# Mutating an antibody Fv against a Methanosarcina helix-turn-helix protein

Here is our target, an HTH iclR-type domain-containing protein from Methanosarcina mazei: MPVFEPKYTEDDFEKVLKNCCLCTIGYITKKVGCSRKTTETYLNKMLKDGKVTKIEVDEGQSHVWALMD

And here is our starting antibody Fv: VH: QVQLVESGGGLIQPGGSLRLSCAVSGFTISNKAMTWVRQAPGKGLEWVSVILTEGLIYYADSVVGRFTISRDNSKNTLYLQMNSLRAEDTAVYYCASIEFNGDNMLGLAYWGQGTLVTVSS VL: DIQMTQSPSTLSASVGDRVTITCRASQSVSDALAWYQQKPGKAPKLLIYDTSILHSGVPSRFSGSGSGTEFTLTISSLQPDDFATYYCQQWVDVGRTTFGQGTKVDIK

In silico complex, binder last:
């Protein structure tokens, strides 16, 4: 039975967020080197798990992301 | 048409206080991240502070504890309260708005013309 | 924390010259880099964002390139309106941006 090994992990995104503190999904995507969709999937999971927060910076159109304590 | 107009600059002694205003027309300031940037005479640009649309605030290390950014959304006006002023705070102070395009930060697209603060004995 | 160093500090050039200005970051900023033009007594004007994307209304003779830690602003054929001081700015973190010290482009 084949075992799926993800190309990226939450740690990849966590490392970026530790350095930038308040950064856009565009920056995170470029820094990790994945697709925007992959970044969005991981960030949304981390948001649901309470690991990150999403902060509005342009009336519902743009956001920055930050690690929770 | 977008317009940002700073006011409240002047000559002040070290240890004094000033409040700068930035009156905005052409957009609603509660919908934009707003920033202060300063420039000492003959020198480069230095970021001072930002207030995000949700009210989260950050300061440069050189001003934290002495300066307070705020806004009055009913007047569409951004403020910078400057306390415990020092000679090195002498600069032209600009207000500016940050532009984003959803996924990315574009930069400071709209600027005021600046107001001069001189801190001198 | 991220220091931005521009070179040269000053350059002299003639109308029609190709001008290149360099900006170096102390650590990688990916492509989170903007360029501004400032004339004496005026506010800065945004030229380029995300390293290479021209802001609205900026002439096509301006271009930007680079990634990571080294970036360039190029003016392909200098015009009289282009004598000014140019600043780079990194903006990885919304709450912690820094500018380069500036490059003054003077008439030769």
């Amino acid at each position: 039975m084949p075992v799926f090994e993800p190309k990226y992990t939450e740690d990849d995104f966590e490392k970026v967020l530790k350095n930038c503190c308040l950064c856009t999904i565009g920056y995170i995507t470029k820094k990790v080197g994945c697709s925007r969709k992959t970044t969005e999937t991981y960030l949304n999971k981390m948001l649901k798990d309470g690991k990150v927060t999403k902060i509005e910076v342009d009336e519902g159109q743009s956001h920055v992301w930050a690690l929770m304590d | 048409q977008v317009q940002l107009v700073e006011s409240g600059g002047g000559l002040i002694q070290p240890g004094g206080s000033l409040r700068l205003s930035c009156a905005v027309s052409g957009f609603t300031i509660s919908n934009k991240a707003m920033t202060w940037v300063r420039q000492a005479p003959g020198k480069g640009l230095e970021w001072v502070s930002v207030i995000l649309t949700e009210g989260l605030i950050y300061y440069a290390d050189s001003v934290v504890g002495r300066f307070t950014i705020s806004r009055d959304n009913s007047k569409n006006t951004l403020y910078l309260q400057m306390n415990s002023l020092r000679a090195e705070d002498t600069a032209v102070y600009y207000c500016a708005s940050i532009e984003f395009n959803g996924d990315n930060m574009l930069g400071l697209a709209y600027w005021g013309q600046g107001t001069l603060v001189t801190v001198s004995s | 924390d991220i220091q931005m160093t521009q070179s040269p500090s000053t350059l002299s050039a003639s109308v029609g010259d190709r001008v290149t200005i360099t900006c170096r970051a102390s650590q990688s900023v990916s492509d989170a880099l903007a360029w501004y033009q400032q004339k004496p007594g005026k506010a800065p004007k945004l030229l380029i964002y995300d390293t290479s994307i021209l802001h609205s209304g900026v002439p096509s003779r301006f271009s930007g390139s680079g990634s990571g830690t080294e970036f360039t602003l190029t003016i392909s054929s200098l015009q009289p309106d282009d004598f000014a001081t140019y600043y780079c700015q990194q903006w990885v973190d919304v709450g912690r941006t820094t500018f380069g010290q500036g490059t003054k482009v003077d008439i030769k």

Antibody residues carry H: or L: for heavy or light chain, target residues have no prefix, and numbering runs sequentially along each chain. Every structure and every effect on binding that follows is computed rather than measured.

Let's look at the site. On one side, the heavy chain meets a strand around I55, E56 and V57. In the middle, CDR-H3 lies over T24, with H:D103 forming a salt bridge to R36. On the other side, the light chain covers C20, L22 and the helix bearing Y27 and K30. We compare each candidate with the template, our best design so far.

## H:E54→N

We can annotate H:E54→N as affinity-neutral in the prediction. This CDR-H2 glutamate packs against I55 and E56 and hydrogen-bonds to the E56 backbone, but it also puts two negative charges close together. Asparagine only grazes those residues. Perhaps the relief from repulsion offsets the lost contacts. We keep glutamate.

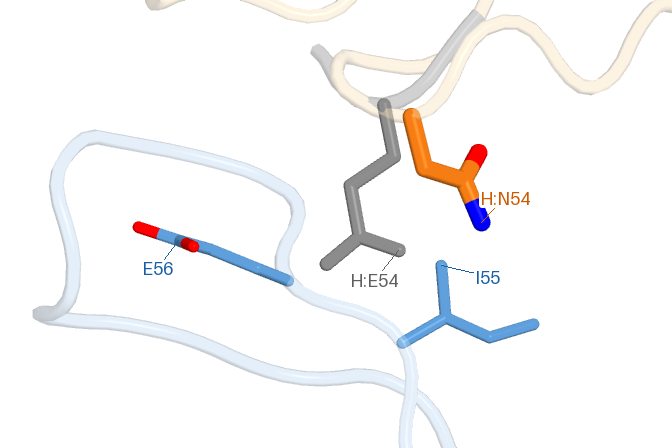
H:E54→N beside I55 and E56, with the old side chain gray, the new one orange and target residues blue. Here and below, any dashes link polar atoms that lie close in one sampled model; a bond that most other predictions lack is treated as absent in the text.

## L:D93→Y

With L:D93→Y in place, the target is predicted to be engaged far worse than by the template. The CDR-L3 aspartate rests against C20 and L22. With tyrosine, we get no reliable model of the complex, so we can only suspect that the ring is too large. Aspartate stays.

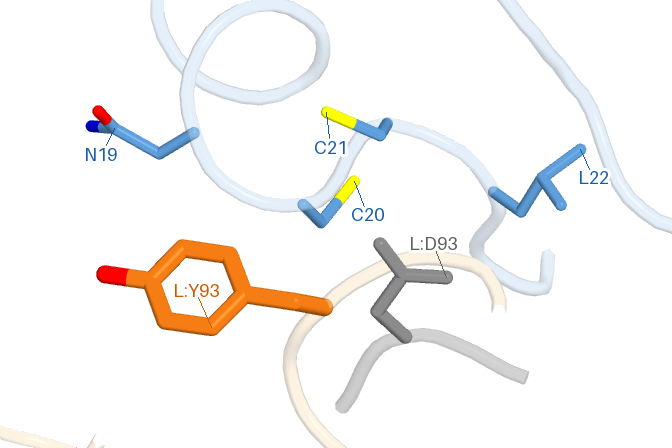
L:D93→Y laid onto the template's pose, near N19, C20, C21 and L22.

## L:V29→I/L:D50→T

For modelled binding, L:V29→I/L:D50→T is beneficial. Before and after, L:29 in CDR-L1 only brushes Y27, and L:50 in CDR-L2 only brushes K30. The new contacts appear in CDR-H3, where H:N104 hydrogen-bonds to K30 and H:M105 packs against T24. That suggests an indirect effect on how the loops sit, though this candidate cannot tell us which mutation is responsible. Both enter the template.

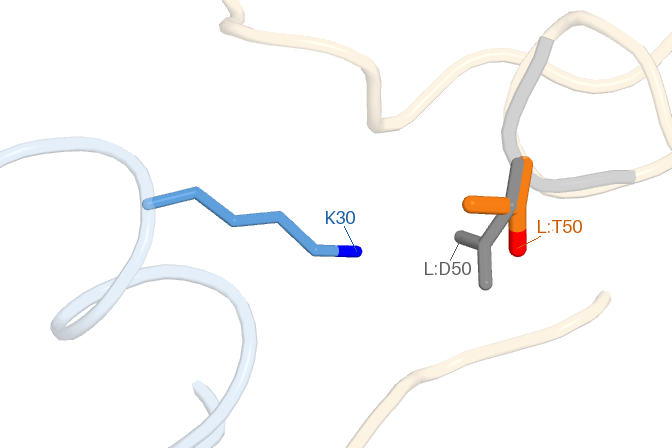
L:D50→T beside K30.

## H:A33→S

With H:A33→S, the predicted affinity rises. Alanine in CDR-H1 hardly reaches V57, whereas serine hydrogen-bonds to its backbone. Nearby, H:T53 trades its bond to the E56 backbone for bonds to the backbones of V57 and D58, while H:M105 and L:D93 each lose a packing contact. A small hydroxyl seems well suited to the exposed backbone of this strand. We carry serine forward.

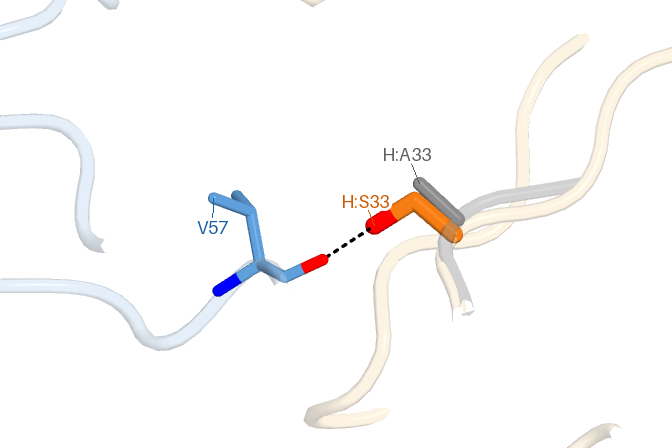
H:A33→S beside V57.

## H:Y58→G

With H:Y58→G in place, computed binding falls. The CDR-H2 tyrosine packs against L22, and glycine makes no lasting contact. H:L56 and L:D93 now touch L22, while H:T53 slips back to its earlier bond with E56. Those neighbours apparently cannot replace an aromatic ring over the leucine. We keep tyrosine.

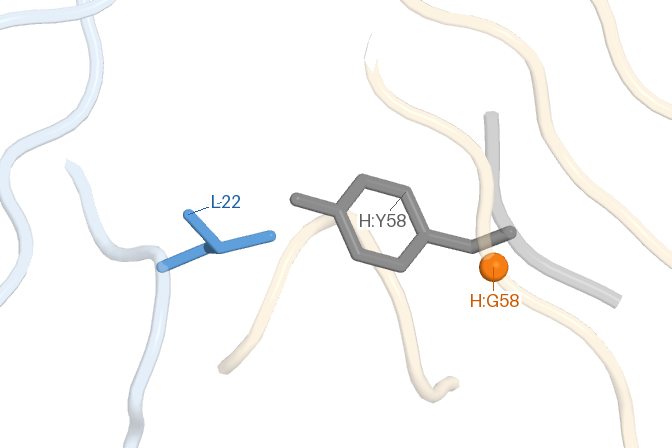
H:Y58→G beside L22.

## H:F100→M

The prediction marks H:F100→M as affinity-enhancing. Phenylalanine in CDR-H3 packs against T24, V57, D58 and S62. Methionine still packs on T24, V57 and S62, reaches H63, and makes backbone hydrogen bonds with D58 and S62. H:S33 gains packing on V57, and H:L106 on T24, although H:T53, H:G102 and H:N104 each give up a hydrogen bond. A flexible hydrophobic chain probably lets the loop settle better than a rigid ring does. Methionine joins the template.

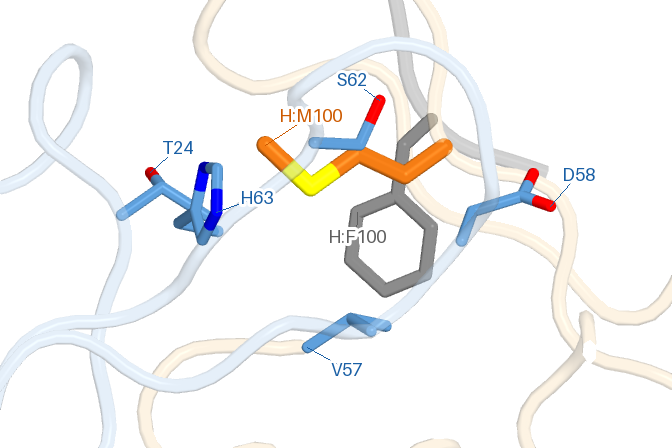
H:F100→M among T24, V57, D58, S62 and H63.

## H:L56→W/L:S30→P

With H:L56→W/L:S30→P in place, we expect much poorer engagement of the target. Tryptophan in CDR-H2 packs against I55, as leucine does. Proline in CDR-L1 keeps serine's contact with Y27 and adds K30 and K31. L:D93 gains contacts too, but H:T53 loses its bond to the V57 backbone. Notice that extra contacts need not mean a better design. Bulk or loop strain could be the cost, and we take neither mutation.

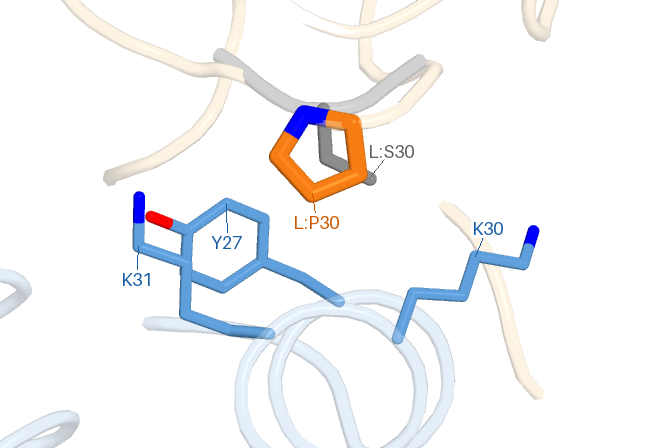
L:S30→P beside Y27, K30 and K31.

## H:N104→H/L:S30→G

For predicted binding, H:N104→H/L:S30→G is very harmful. Histidine in CDR-H3 packs on G26 just as asparagine does. Glycine gives up most of serine's contact with Y27, and neighbouring L:D31 loses its salt bridge to K30. A looser CDR-L1 is a plausible explanation, but we cannot clear the histidine. The template stands.

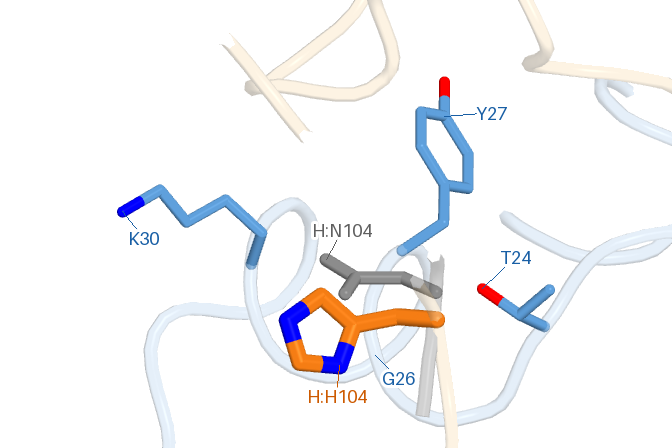
H:N104→H near T24, G26, Y27 and K30.

## L:I29→K

With L:I29→K, the computed affinity falls sharply. Isoleucine scarcely touches Y27, yet lysine leaves us without a trustworthy pose. This position commonly points inward and supports CDR-L1, where a charge would be hard to accommodate. We retain isoleucine.

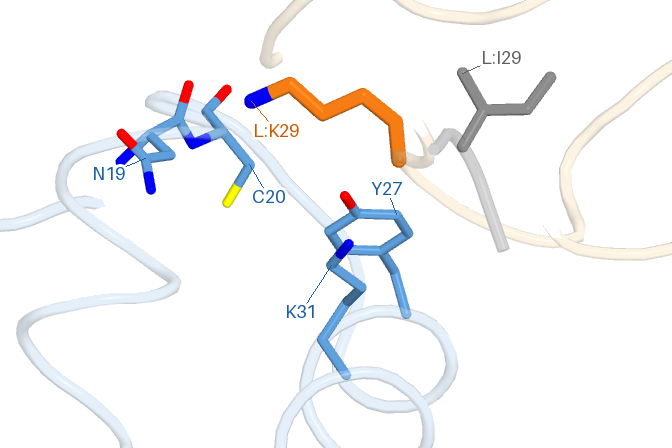
L:I29→K laid onto the template's pose, near N19, C20, Y27 and K31.

## H:M100→N/H:D103→F

With H:M100→N/H:D103→F in place, predicted binding drops steeply. We know what methionine does around V57. H:D103, for its part, pairs with R36, packs against I25 and R36, and makes backbone hydrogen bonds with T24 and G26. The candidate has no dependable pose. Asparagine removes a hydrophobic chain and phenylalanine removes the charge that suits R36, so either could be responsible. Neither is kept.

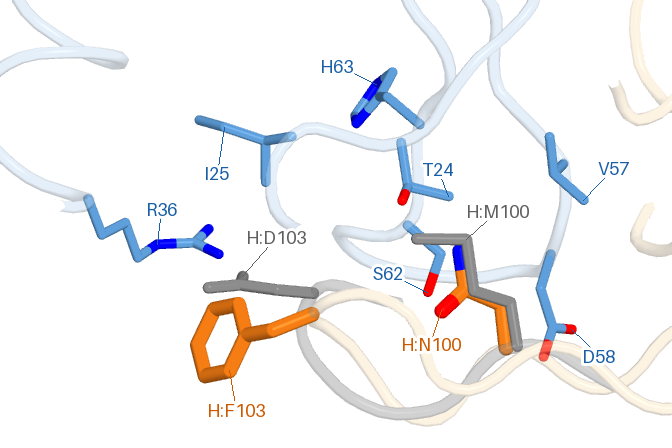
H:M100→N/H:D103→F with T24, I25, R36, V57, D58, S62 and H63.

## H:I98→K/L:S28→N

Our computed annotation for H:I98→K/L:S28→N is strongly affinity-reducing. H:I98 in CDR-H3 only skims V57 and D58, while L:S28 in CDR-L1 hydrogen-bonds to K31. Again, no convincing complex emerges. Lysine may disturb the base of CDR-H3, or asparagine may fit poorly beside K31. We leave both positions alone.

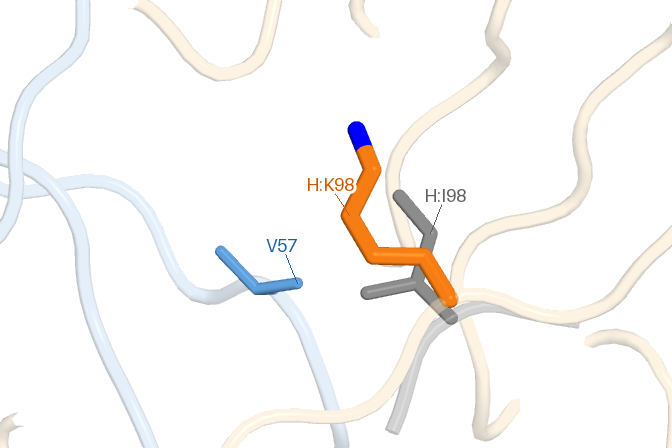
H:I98→K near V57.

## H:E54→W

With H:E54→W in place, the modelled target is engaged far less well. Glutamate's packing and backbone bond at E56 give way to a glancing contact, and H:T53 loses its bond to V57. Recall that asparagine also gives up the E56 contacts, at no apparent cost in the starting design. So the likelier problem is a bulky ring unsettling CDR-H2. Glutamate remains.

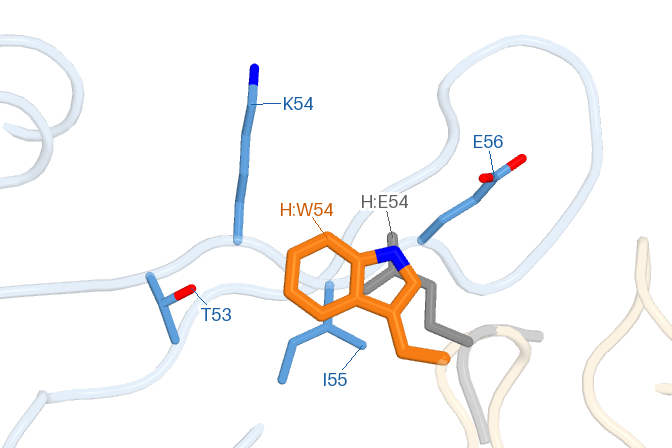
H:E54→W near the target's T53, K54, I55 and E56.

## H:S33→R

For binding to the target, H:S33→R is predicted to be severely harmful. Serine now packs against V57 and bonds to its backbone through both its hydroxyl and its own backbone. Arginine yields no credible pose. Despite the acidic residues nearby, there is probably no room for so long a side chain. We stay with serine.

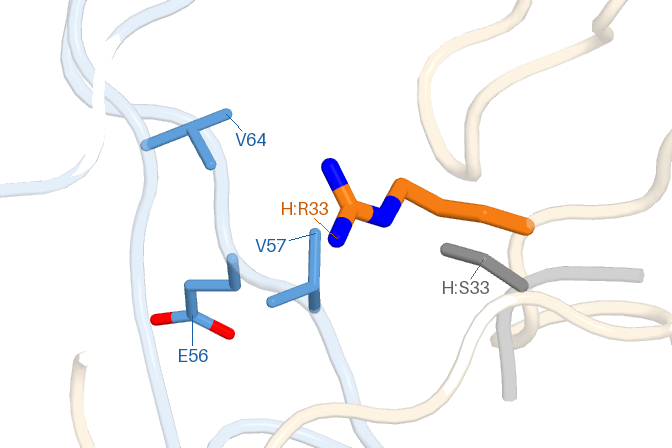
H:S33→R near E56, V57 and V64.

## L:I29→V

With L:I29→V, the expected affinity falls a long way. Both residues make only faint contact with Y27, and H:N31, L:D93 and L:V94 even gain contacts, so the interface does not explain the drop. But this mutation undoes half of our earlier pair, showing that isoleucine matters in the current template, perhaps by filling space beneath CDR-L1. We keep it, and the contribution of L:T50 remains unknown.

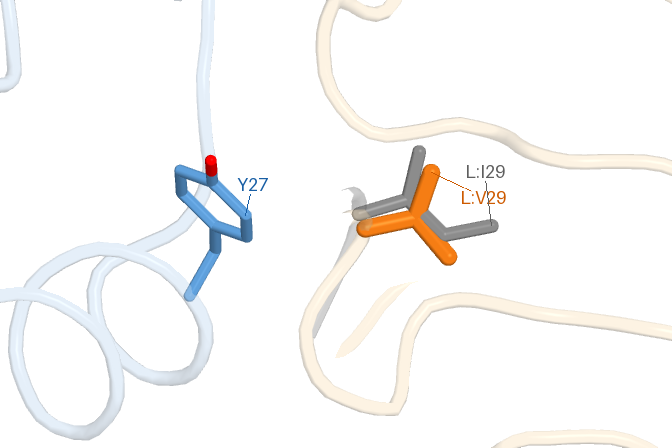
L:I29→V beside Y27.

## H:S33→A

With H:S33→A in place, modelled binding falls. Alanine preserves the packing and the backbone-to-backbone bond with V57, but the hydroxyl's bond is gone. So is the bond from H:T53 to V57, and new L:D93 contacts with C21 and L22 apparently do not compensate. This supports a role for the hydroxyl itself, and serine stays.

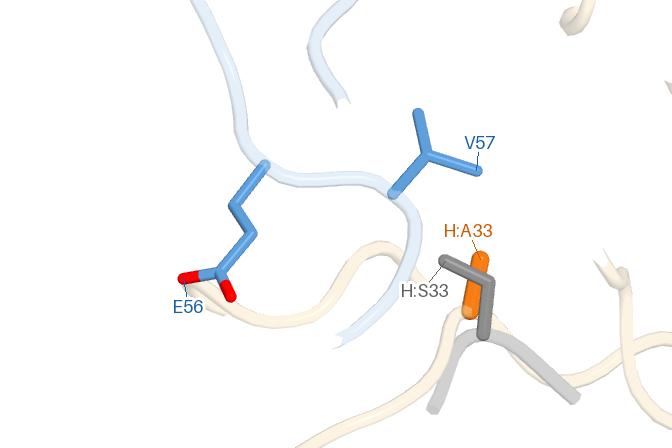
H:S33→A beside E56 and V57.

## H:S33→L/H:E54→D

We annotate H:S33→L/H:E54→D as affinity-reducing, by prediction. Leucine packs against V57 but makes neither of serine's hydrogen bonds. Aspartate leaves E56 and packs on I55. H:T53 loses its V57 bond, H:L56 loses I55, and H:M100 loses H63. This fits a need for a small polar residue at H:33, although aspartate may share the blame. We adopt neither.

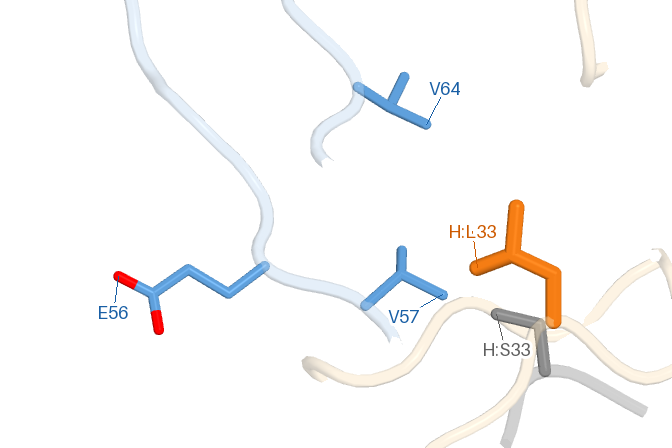
H:S33→L near E56, V57 and V64.

## What this target asks of a binder

Our best design carries H:A33→S/H:F100→M/L:V29→I/L:D50→T and is predicted to bind far better than the start, with a confidently modelled interface.

Here is its sequence: VH: QVQLVESGGGLIQPGGSLRLSCAVSGFTISNKSMTWVRQAPGKGLEWVSVILTEGLIYYADSVVGRFTISRDNSKNTLYLQMNSLRAEDTAVYYCASIEMNGDNMLGLAYWGQGTLVTVSS VL: DIQMTQSPSTLSASVGDRVTITCRASQSISDALAWYQQKPGKAPKLLIYTTSILHSGVPSRFSGSGSGTEFTLTISSLQPDDFATYYCQQWVDVGRTTFGQGTKVDIK

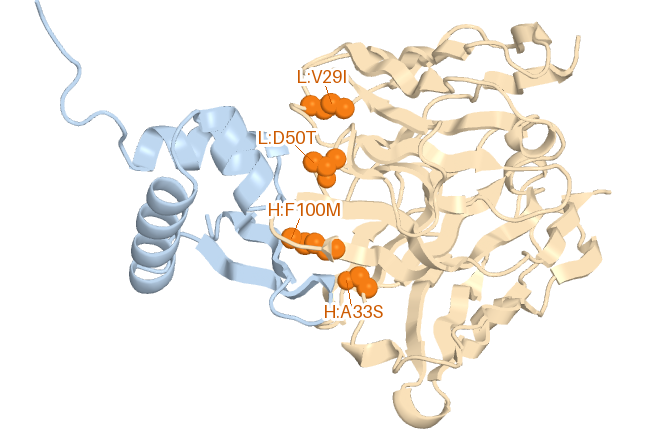
The whole final complex, with the target pale blue, the binder pale orange and the mutated side chains as orange spheres.

So what do the predictions favor? Along the strand, they favor small hydrogen-bonding residues against the V57 backbone: serine at H:33, supported by H:T53. In the middle, they favor a flexible hydrophobe, methionine at H:100, against T24, V57, S62 and H63. Over L22 they favor keeping the ring of H:Y58, and in CDR-L1, isoleucine at L:29 over valine or lysine.

The best model also pairs H:D103 with R36, L:D31 with K30 and H:K32 with D58, though no candidate tests those charges alone. The predictions argue against large side chains at H:33, H:54 and L:93. They also suggest caution at L:30, where both replacements belong to pairs that fare badly.